Designing a minibinder against a TehB-like protein from Skeletonema marinoi

The binder covers a surface of helices, flanking loops and a little strand on the tellurite resistance methyltransferase TehB-like domain-containing protein of Skeletonema marinoi. All structures and binding effects described here are computed, not measured in a laboratory.

Target: MSDPTVKKVVTNEANYWDTFYAHKFTVSVPSQFCCLTAIEAPKTRPFVEFGCGNGRDSMYMATQGFRVYSGDLSGAAVANLKKNSPSNATFSVCDVSKPEHVQSLVDEARAGANADDNFNITMYNRFFMHALDEQQEYVYLEALASATKSGDTLYMEYRCSLDEALEKEHGKGHYRRYVETAKLVDLLETLGFSIKYEITGQGMAKYKAEDPFVSRIICERN

Starting binder, 88 residues: SWKKKALKFFKKLKDDDDLDPEDVQERLNEFAEENKINMAFIVATFNGKVYLFLFFGDGSSVAKFEASSLSEALEELIEYFDETDFDD

Predicted structure:
Amino acid sequence: MSDPTVKKVVTNEANYWDTFYAHKFTVSVPSQFCCLTAIEAPKTRPFVEFGCGNGRDSMYMATQGFRVYSGDLSGAAVANLKKNSPSNATFSVCDVSKPEHVQSLVDEARAGANADDNFNITMYNRFFMHALDEQQEYVYLEALASATKSGDTLYMEYRCSLDEALEKEHGKGHYRRYVETAKLVDLLETLGFSIKYEITGQGMAKYKAEDPFVSRIICERN
Amino acid sequence: SWKKKALKFFKKLKDDDDLDPEDVQERLNEFAEENKINMAFIVATFNGKVYLFLFFGDGSSVAKFEASSLSEALEELIEYFDETDFDD
Repeated sequence: MSDPTVKKVVTNEANYWDTFYAHKFTVSVPSQFCCLTAIEAPKTRPFVEFGCGNGRDSMYMATQGFRVYSGDLSGAAVANLKKNSPSNATFSVCDVSKPEHVQSLVDEARAGANADDNFNITMYNRFFMHALDEQQEYVYLEALASATKSGDTLYMEYRCSLDEALEKEHGKGHYRRYVETAKLVDLLETLGFSIKYEITGQGMAKYKAEDPFVSRIICERN
Repeated sequence: SWKKKALKFFKKLKDDDDLDPEDVQERLNEFAEENKINMAFIVATFNGKVYLFLFFGDGSSVAKFEASSLSEALEELIEYFDETDFDD
């Protein structure tokens, strides 16, 4: 039987208190995948999120005691995050189509890594891979392979190809690339990652009326 | 009180053998919304375990319950609620 835990991180930023009145919560509830990642990943490792958006998952990881290094393509999103970031979270502009941006973010996080963890890091992206076309995906994953070392881990959740069949039922004009998990796994293995966990299905990333088909992958750099 | 109403609702969920983790999550969040309780719930399964996350205190606080079954996770939630004073 596990004991319940309560972790409280309160920021006294003006924006935090100004938004409390208007909404149920002043910050977004993390994704289910993020909650599970926070349990699974070692807290002693730097946490790197690619495509952090409004900081939903990165902010949660910071409250859980991770040292967070996160990037997003949107300069406006990054600027907004910097206004209210906790001391253990760093946000920067990162265009994953530019390998030097990927390298820079990984290097920044690795500078904070521990010798007891062989200086390894945890990398994370959620609902990010399906926003990349196939060429961008390749450039990004190749840049990751070049920037990482044995023992580094990557956590991913994305809408997979099974979700395409569902959207044909619902949406004209709503195109998004649907990642074929078998092909992504083959690419990851070719680039020097080993798959440690894979699951595909529905019910894992429900949001309001949506229940997409997603894949979750945990992989480790060889 | 809203606490007593919530505990009664949690016990009802625990006793309903037809609900899966997704159903329980949906029902918990609907209950909180309907009763204007500033809480949110995530219920997940991973590696044969059930995890229940209770978010409160403007989203900055989380209570986590790890169990071998959905019923056990709900029992831990009930015990936590019974022991915790959310009202000032």

The binder's sheet lies across the target's helical Gln32, Cys35, Leu36, Ile39 and Glu40. Around these are a loop running from Lys24 to Ser31, the strand residue Tyr197, and a loop carrying Gly203 and Lys206. Each trial makes substitutions in the best binder so far, called the template, and is compared with it.

1. Carrying Y51M, the modelled complex appears far less stable than the template. The binder's Tyr51, on strand 2, rests against target Leu36 and Ile39. Methionine reaches the same residues as the binder shifts, so the contacts alone do not explain the loss. A rigid ring may fill this space better than a flexible chain.

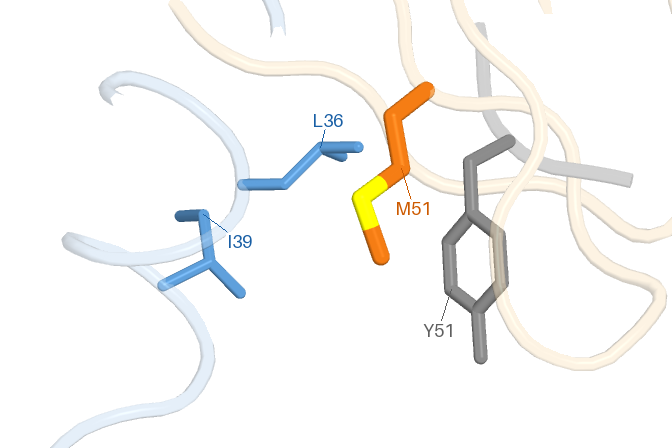
Y51M beside target Leu36 and Ile39, with the old side chain gray, the new one orange and target residues blue. In every panel, a dashed line is a polar contact in that particular model; a bond that most other predictions lack is treated as absent in the text.

2. Under I42T, predicted affinity hardly moves. On strand 1, the smaller, polar threonine keeps isoleucine's contact with target Gln32 but loses Val29. New contacts elsewhere, including a salt bridge from binder Glu26 to target Lys206, may compensate. The template stays.

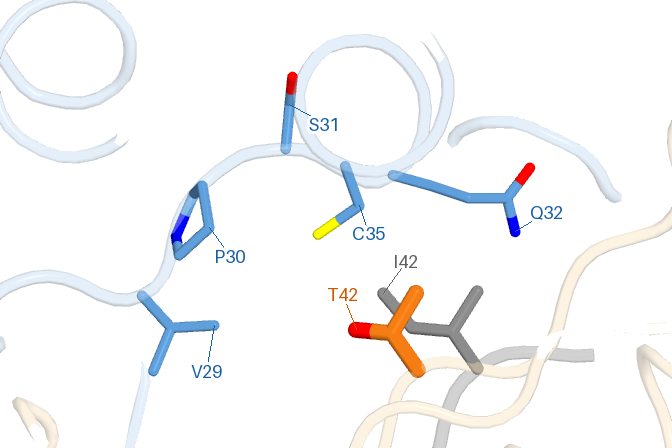
I42T with target Val29, Gln32 and Cys35.

3. The N38D+A40L+Y80N variant is predicted to be a much weaker binder. Loop position 38 and strand position 40 both leave target Phe25, the aspartate for Phe20 and the leucine for Val29. Asn80, in binder helix 3, only grazes the target. The binder sits differently, and no single substitution can be blamed.

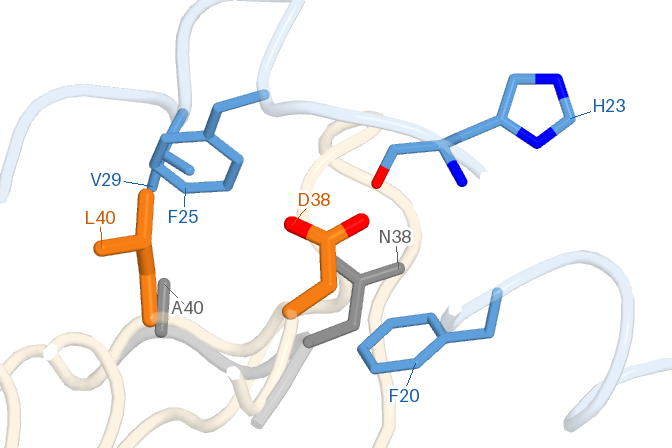
N38D and A40L with target Phe20, Phe25 and Val29, the old binder overlaid on the new pose.

4. The computed verdict on V43P is sharply reduced binding. The backbone hydrogen bond from this strand 1 position to target Gln32 survives, so its loss is not the cause. Proline lacks an amide hydrogen and restricts the backbone, and it probably distorts the binder's strand.

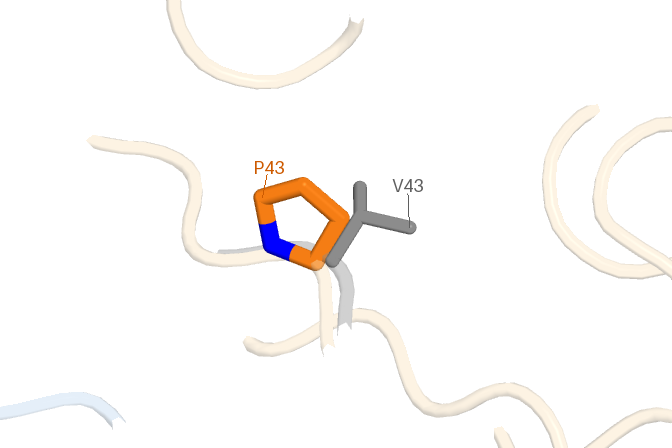
V43P, with no target residue near enough to draw.

5. Should A44N+V62I+F65L be adopted, the target is expected to be held about equally tightly. On strand 1, Asn44 keeps alanine's contacts with target Gln32 and Leu36 and adds a hydrogen bond to the Gln32 backbone. Neither new strand 3 residue makes lasting contact. Binder positions 38 and 40 lose target Phe25, perhaps offsetting the gains, and the template is kept.

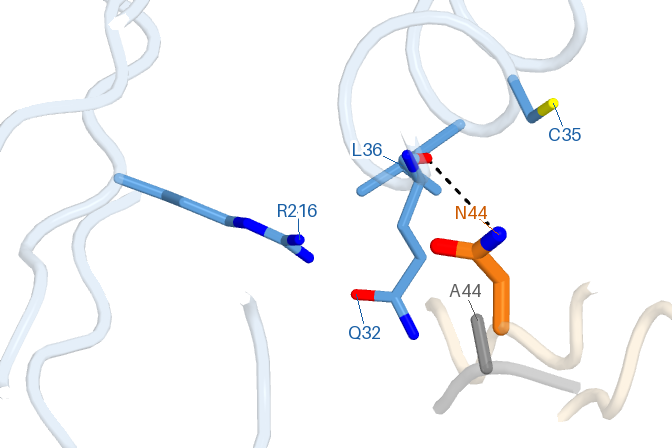
A44N with target Gln32, Cys35 and Leu36.

6. Carrying E22Q+D58N+K64R, the modelled complex appears about as stable as the template. Gln22, in helix 2, adds a hydrogen bond to the backbone of target Gly203, while loop position 58 moves from target Thr26 to Tyr21. On strand 3, the binder's Lys64 hydrogen-bonds to target Gln64 but lies near the like-charged target Lys43, whereas arginine leans on Ile39 instead. None of these exchanges is kept.

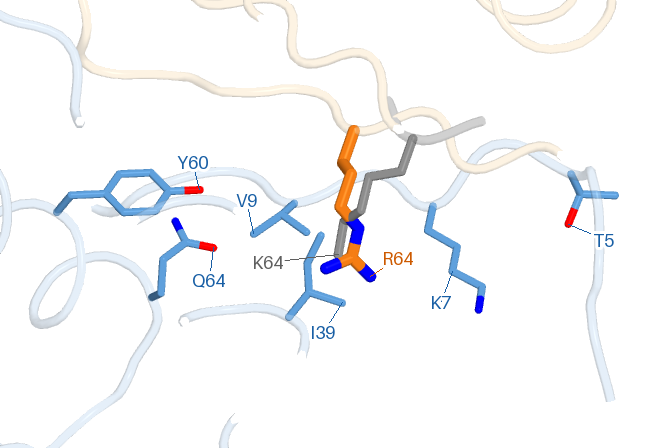
K64R with target Ile39, Tyr60 and Gln64.

7. Under F53M, predicted affinity drops steeply. The binder's Phe53, on strand 2, spans target Cys35 and Ile39, while methionine reaches only Cys35. A broad ring seems necessary to cover this hydrophobic face of the helix.

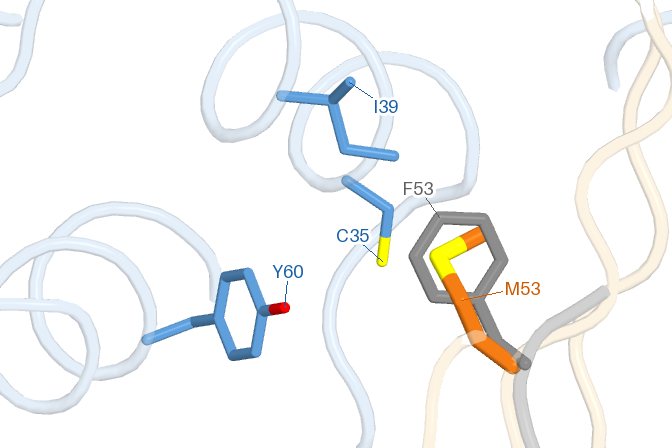
F53M with target Cys35, Ile39 and Tyr60.

8. The E22P variant is predicted to be a stronger binder and becomes the template. Glutamate lies against target Gly203 and Lys206, and proline retains only Gly203, so added contact is not the explanation. Proline is often comfortable at the start of a helix, and here it may steady helix 2 or let the binder settle more favorably.

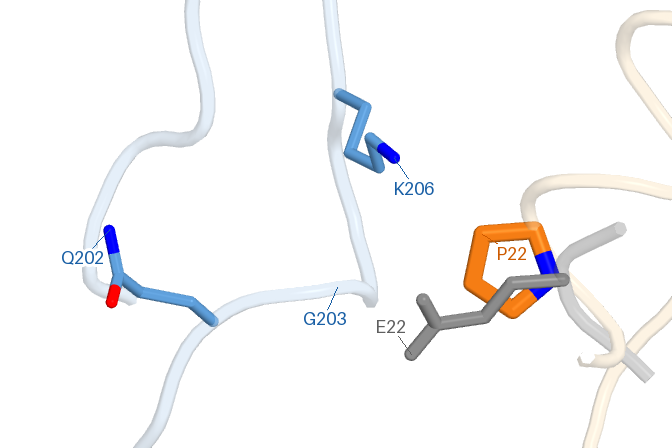
E22P with target Gln202, Gly203 and Lys206.

9. The computed verdict on A32D+N38L+M39Q is reduced binding. In the binder's loop, Leu38 gives up asparagine's light touch on target Lys24 and Phe25, and position 39 moves from the edge of Phe25 onto Val29. Position 32 stays clear of the target, though aspartate may weaken helix 2. Their separate effects are unknown.

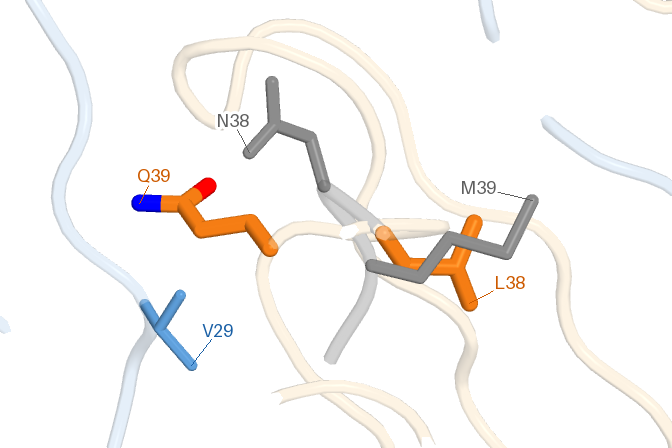
N38L and M39Q near target Val29, the old binder overlaid on the new pose.

10. Should E26D+F46W+N47K be adopted, the target is expected to be held more tightly. On strand 1, Trp46 keeps phenylalanine's contacts with target Leu36, Tyr197 and Ile218, reaches Arg216, and hydrogen-bonds to Glu40, which phenylalanine's ring cannot do. In the adjoining loop, Lys47 forms a salt bridge with Glu40 and lies along Tyr197. In helix 2, Asp26 pairs with target Lys206, where glutamate only brushed Lys208. Each looks complementary, though none is tested alone, and all three enter the template.

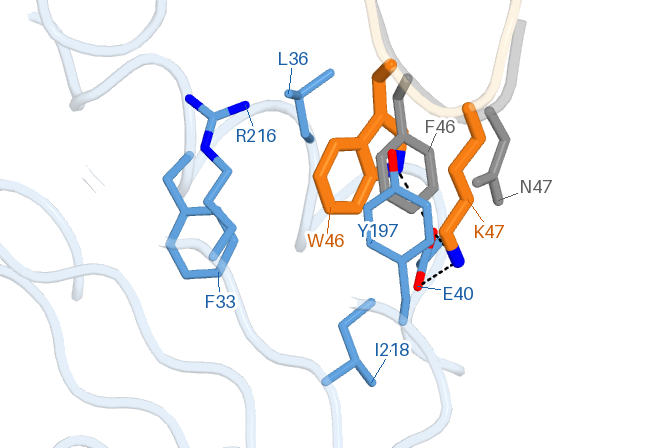
F46W and N47K with target Leu36, Glu40, Tyr197, Arg216 and Ile218.

11. Carrying D26I+F53L+K64R, the modelled complex appears far less stable than the template. Ile26 touches target Lys206 but cannot form the salt bridge. Leu53 keeps Cys35 while losing Leu36 and Ile39, Arg64 trades target Gln64 for Ile39, and binder Trp46 loses its bond to Glu40. F53L is a likely contributor, since it echoes trial 7, while K64R was tolerated in trial 6.

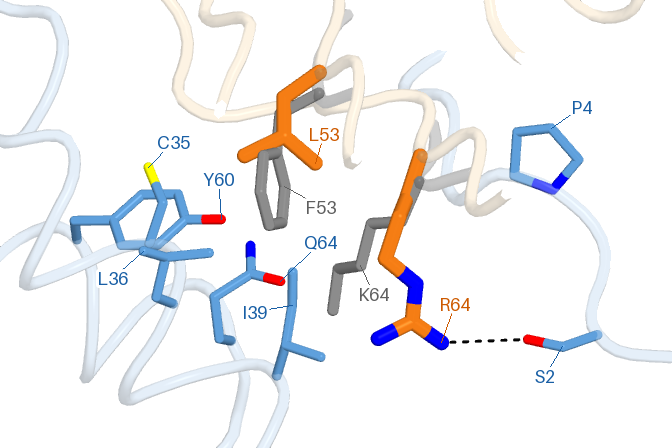
K64R and F53L with target Cys35, Leu36, Ile39 and Gln64.

12. Under N38R+G59I+D87N, predicted affinity stays about level. All three lie in binder loops. Position 38 moves from target Phe25 to Lys24, and position 87 remains away from the interface. Ile59 reaches target Met59, Tyr60 and Thr63, where glycine only skimmed Phe25 and Val27. The extra contact brings no net gain, and the template stands.

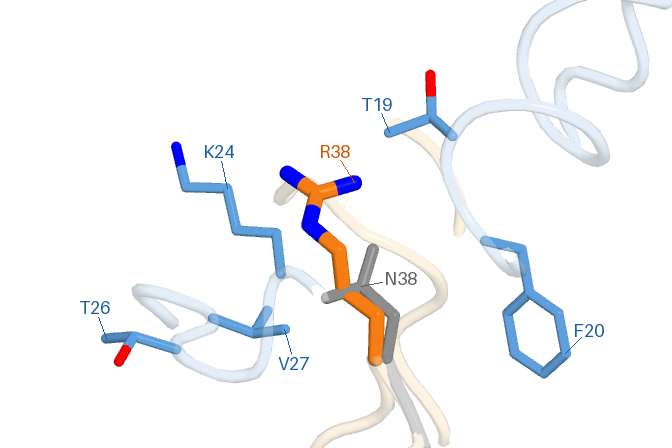
N38R with target Phe20, Lys24 and Thr26, the old binder overlaid on the new pose.

13. The W46Y+D58G+G59I variant is predicted to bind much as the template does, and is not kept. Tyr46 loses target Arg216 but preserves the other contacts and the hydrogen bond to Glu40, suggesting that another polar aromatic can serve here. Gly58 gives up aspartate's hydrogen bonds to target Thr26 and Val27, perhaps balanced by Ile59 again meeting Met59, Tyr60 and Thr63.

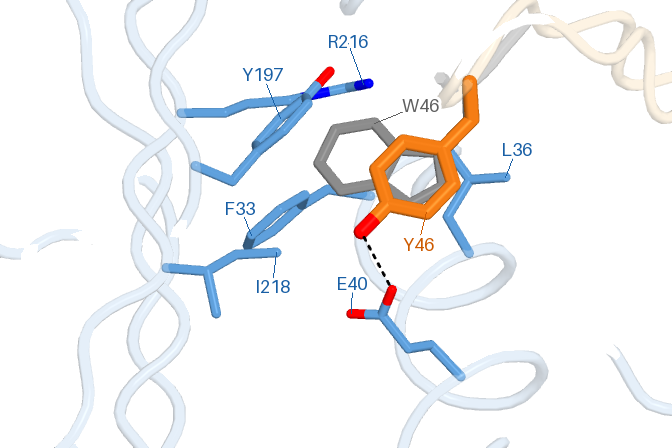
W46Y with target Leu36, Glu40, Tyr197, Arg216 and Ile218.

14. The computed verdict on N38R alone is essentially unchanged binding. Arginine lies against target Phe25 just as asparagine does. Its length and charge apparently gain nothing at this loop position, and Asn38 stays in the template.

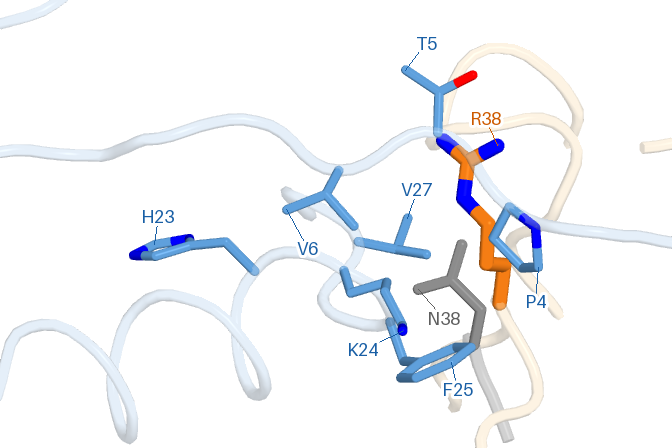
N38R with target His23, Lys24 and Phe25.

15. Should D23Q+N38G+D58S be adopted, the target is expected to be held about as tightly as before. Position 23, in helix 2, makes no lasting contact either way. Gly38 only grazes target Phe25, and Ser58 replaces the hydrogen bonds to Thr26 and Val27 with glancing contacts. These loop interactions therefore seem dispensable, although the template is retained.

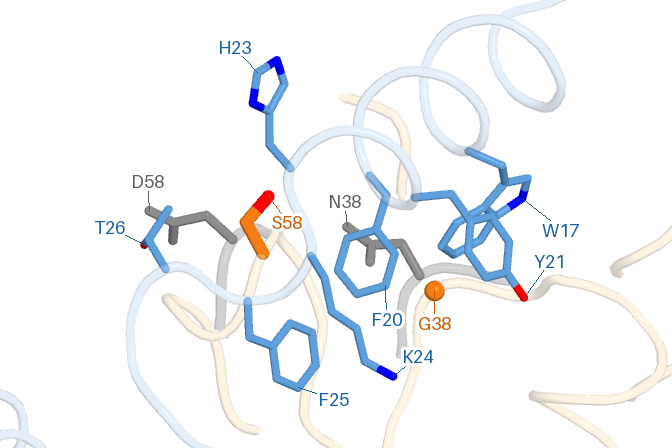
D58S and N38G with target Phe20, Phe25 and Thr26.

16. Carrying A44N+W46Q+F56K, the modelled complex appears much less stable than the template. Asn44 adds hydrogen bonds to target Gln32, but binder Val43 loses its own. Gln46 still bonds to Glu40 yet no longer reaches Arg216 or Ile218. Lys56 puts a charge in place of a strand 2 ring that scarcely meets the target and may support the fold. Since A44N was tolerated in trial 5, the lost rings are the likelier causes.

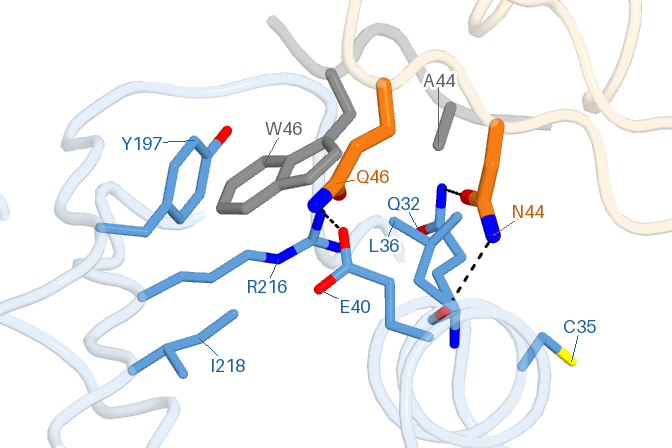
W46Q and A44N with target Gln32, Leu36, Glu40, Arg216 and Ile218.

17. Under A40E+V43I+G57L, predicted affinity falls. The binder's new Glu40 sets a charge against the hydrophobic target Val29, which alanine only skims and loop residue Leu57 now brushes. Ile43 keeps the backbone bond to target Gln32. As the binder moves, its Trp46, Lys47 and Tyr51 lose target Arg216, Tyr197 and Leu36 respectively. Added bulk may be displacing the sheet, despite new contacts near the target's N-terminus.

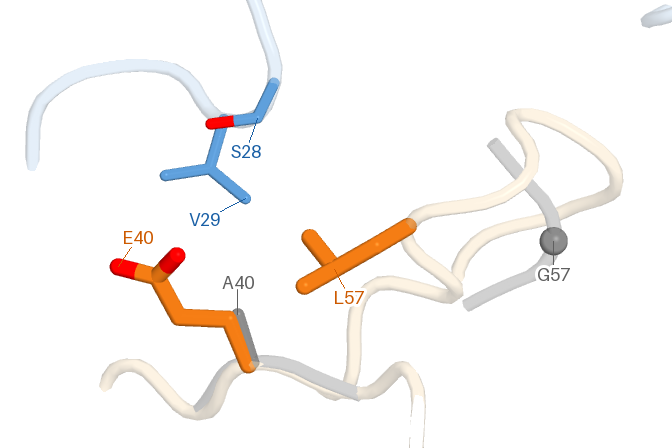
A40E and G57L with target Ser28 and Val29, the old binder overlaid on the new pose.

The best design overall comes from trial 10 and carries E22P+E26D+F46W+N47K. It is predicted to bind better than the starting binder, with a confidently modelled interface.

Final binder: SWKKKALKFFKKLKDDDDLDPPDVQDRLNEFAEENKINMAFIVATWKGKVYLFLFFGDGSSVAKFEASSLSEALEELIEYFDETDFDD

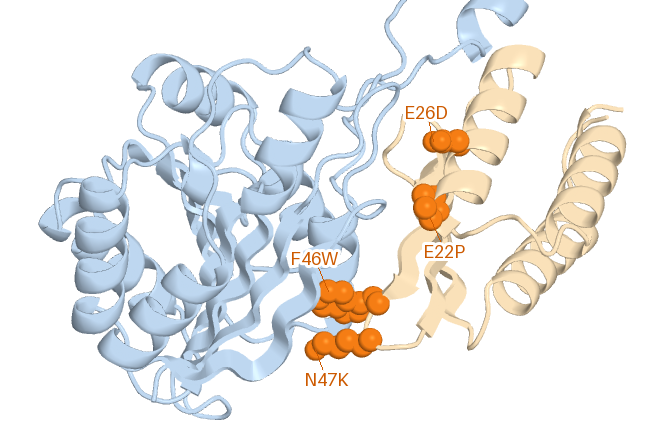
The final complex, with the target pale blue, the binder pale orange and the side chains that differ from the start as orange spheres.

For this target, the predictions favor a sheet that lays aromatic rings over Cys35, Leu36 and Ile39. Binder Tyr51 and Phe53 have the clearest support, while Phe55, never varied, covers target Val29, Pro30, Cys35 and Tyr60. Binder position 46 suits tryptophan or tyrosine, which can cover target Tyr197 and Ile218 while hydrogen-bonding to Glu40. Around this core, the favored design has proline at 22 and complementary charges: binder Lys47 for target Glu40, Asp26 for Lys206, and Glu33 for Lys208.

The predictions argue against replacing the central rings with non-aromatic side chains, or putting proline at binder position 43, whose backbone bonds to target Gln32. Larger residues at binder position 40 also look risky, although they appear only in combinations. Loop positions 38, 58 and 59 accept several side chains, with no predicted gain.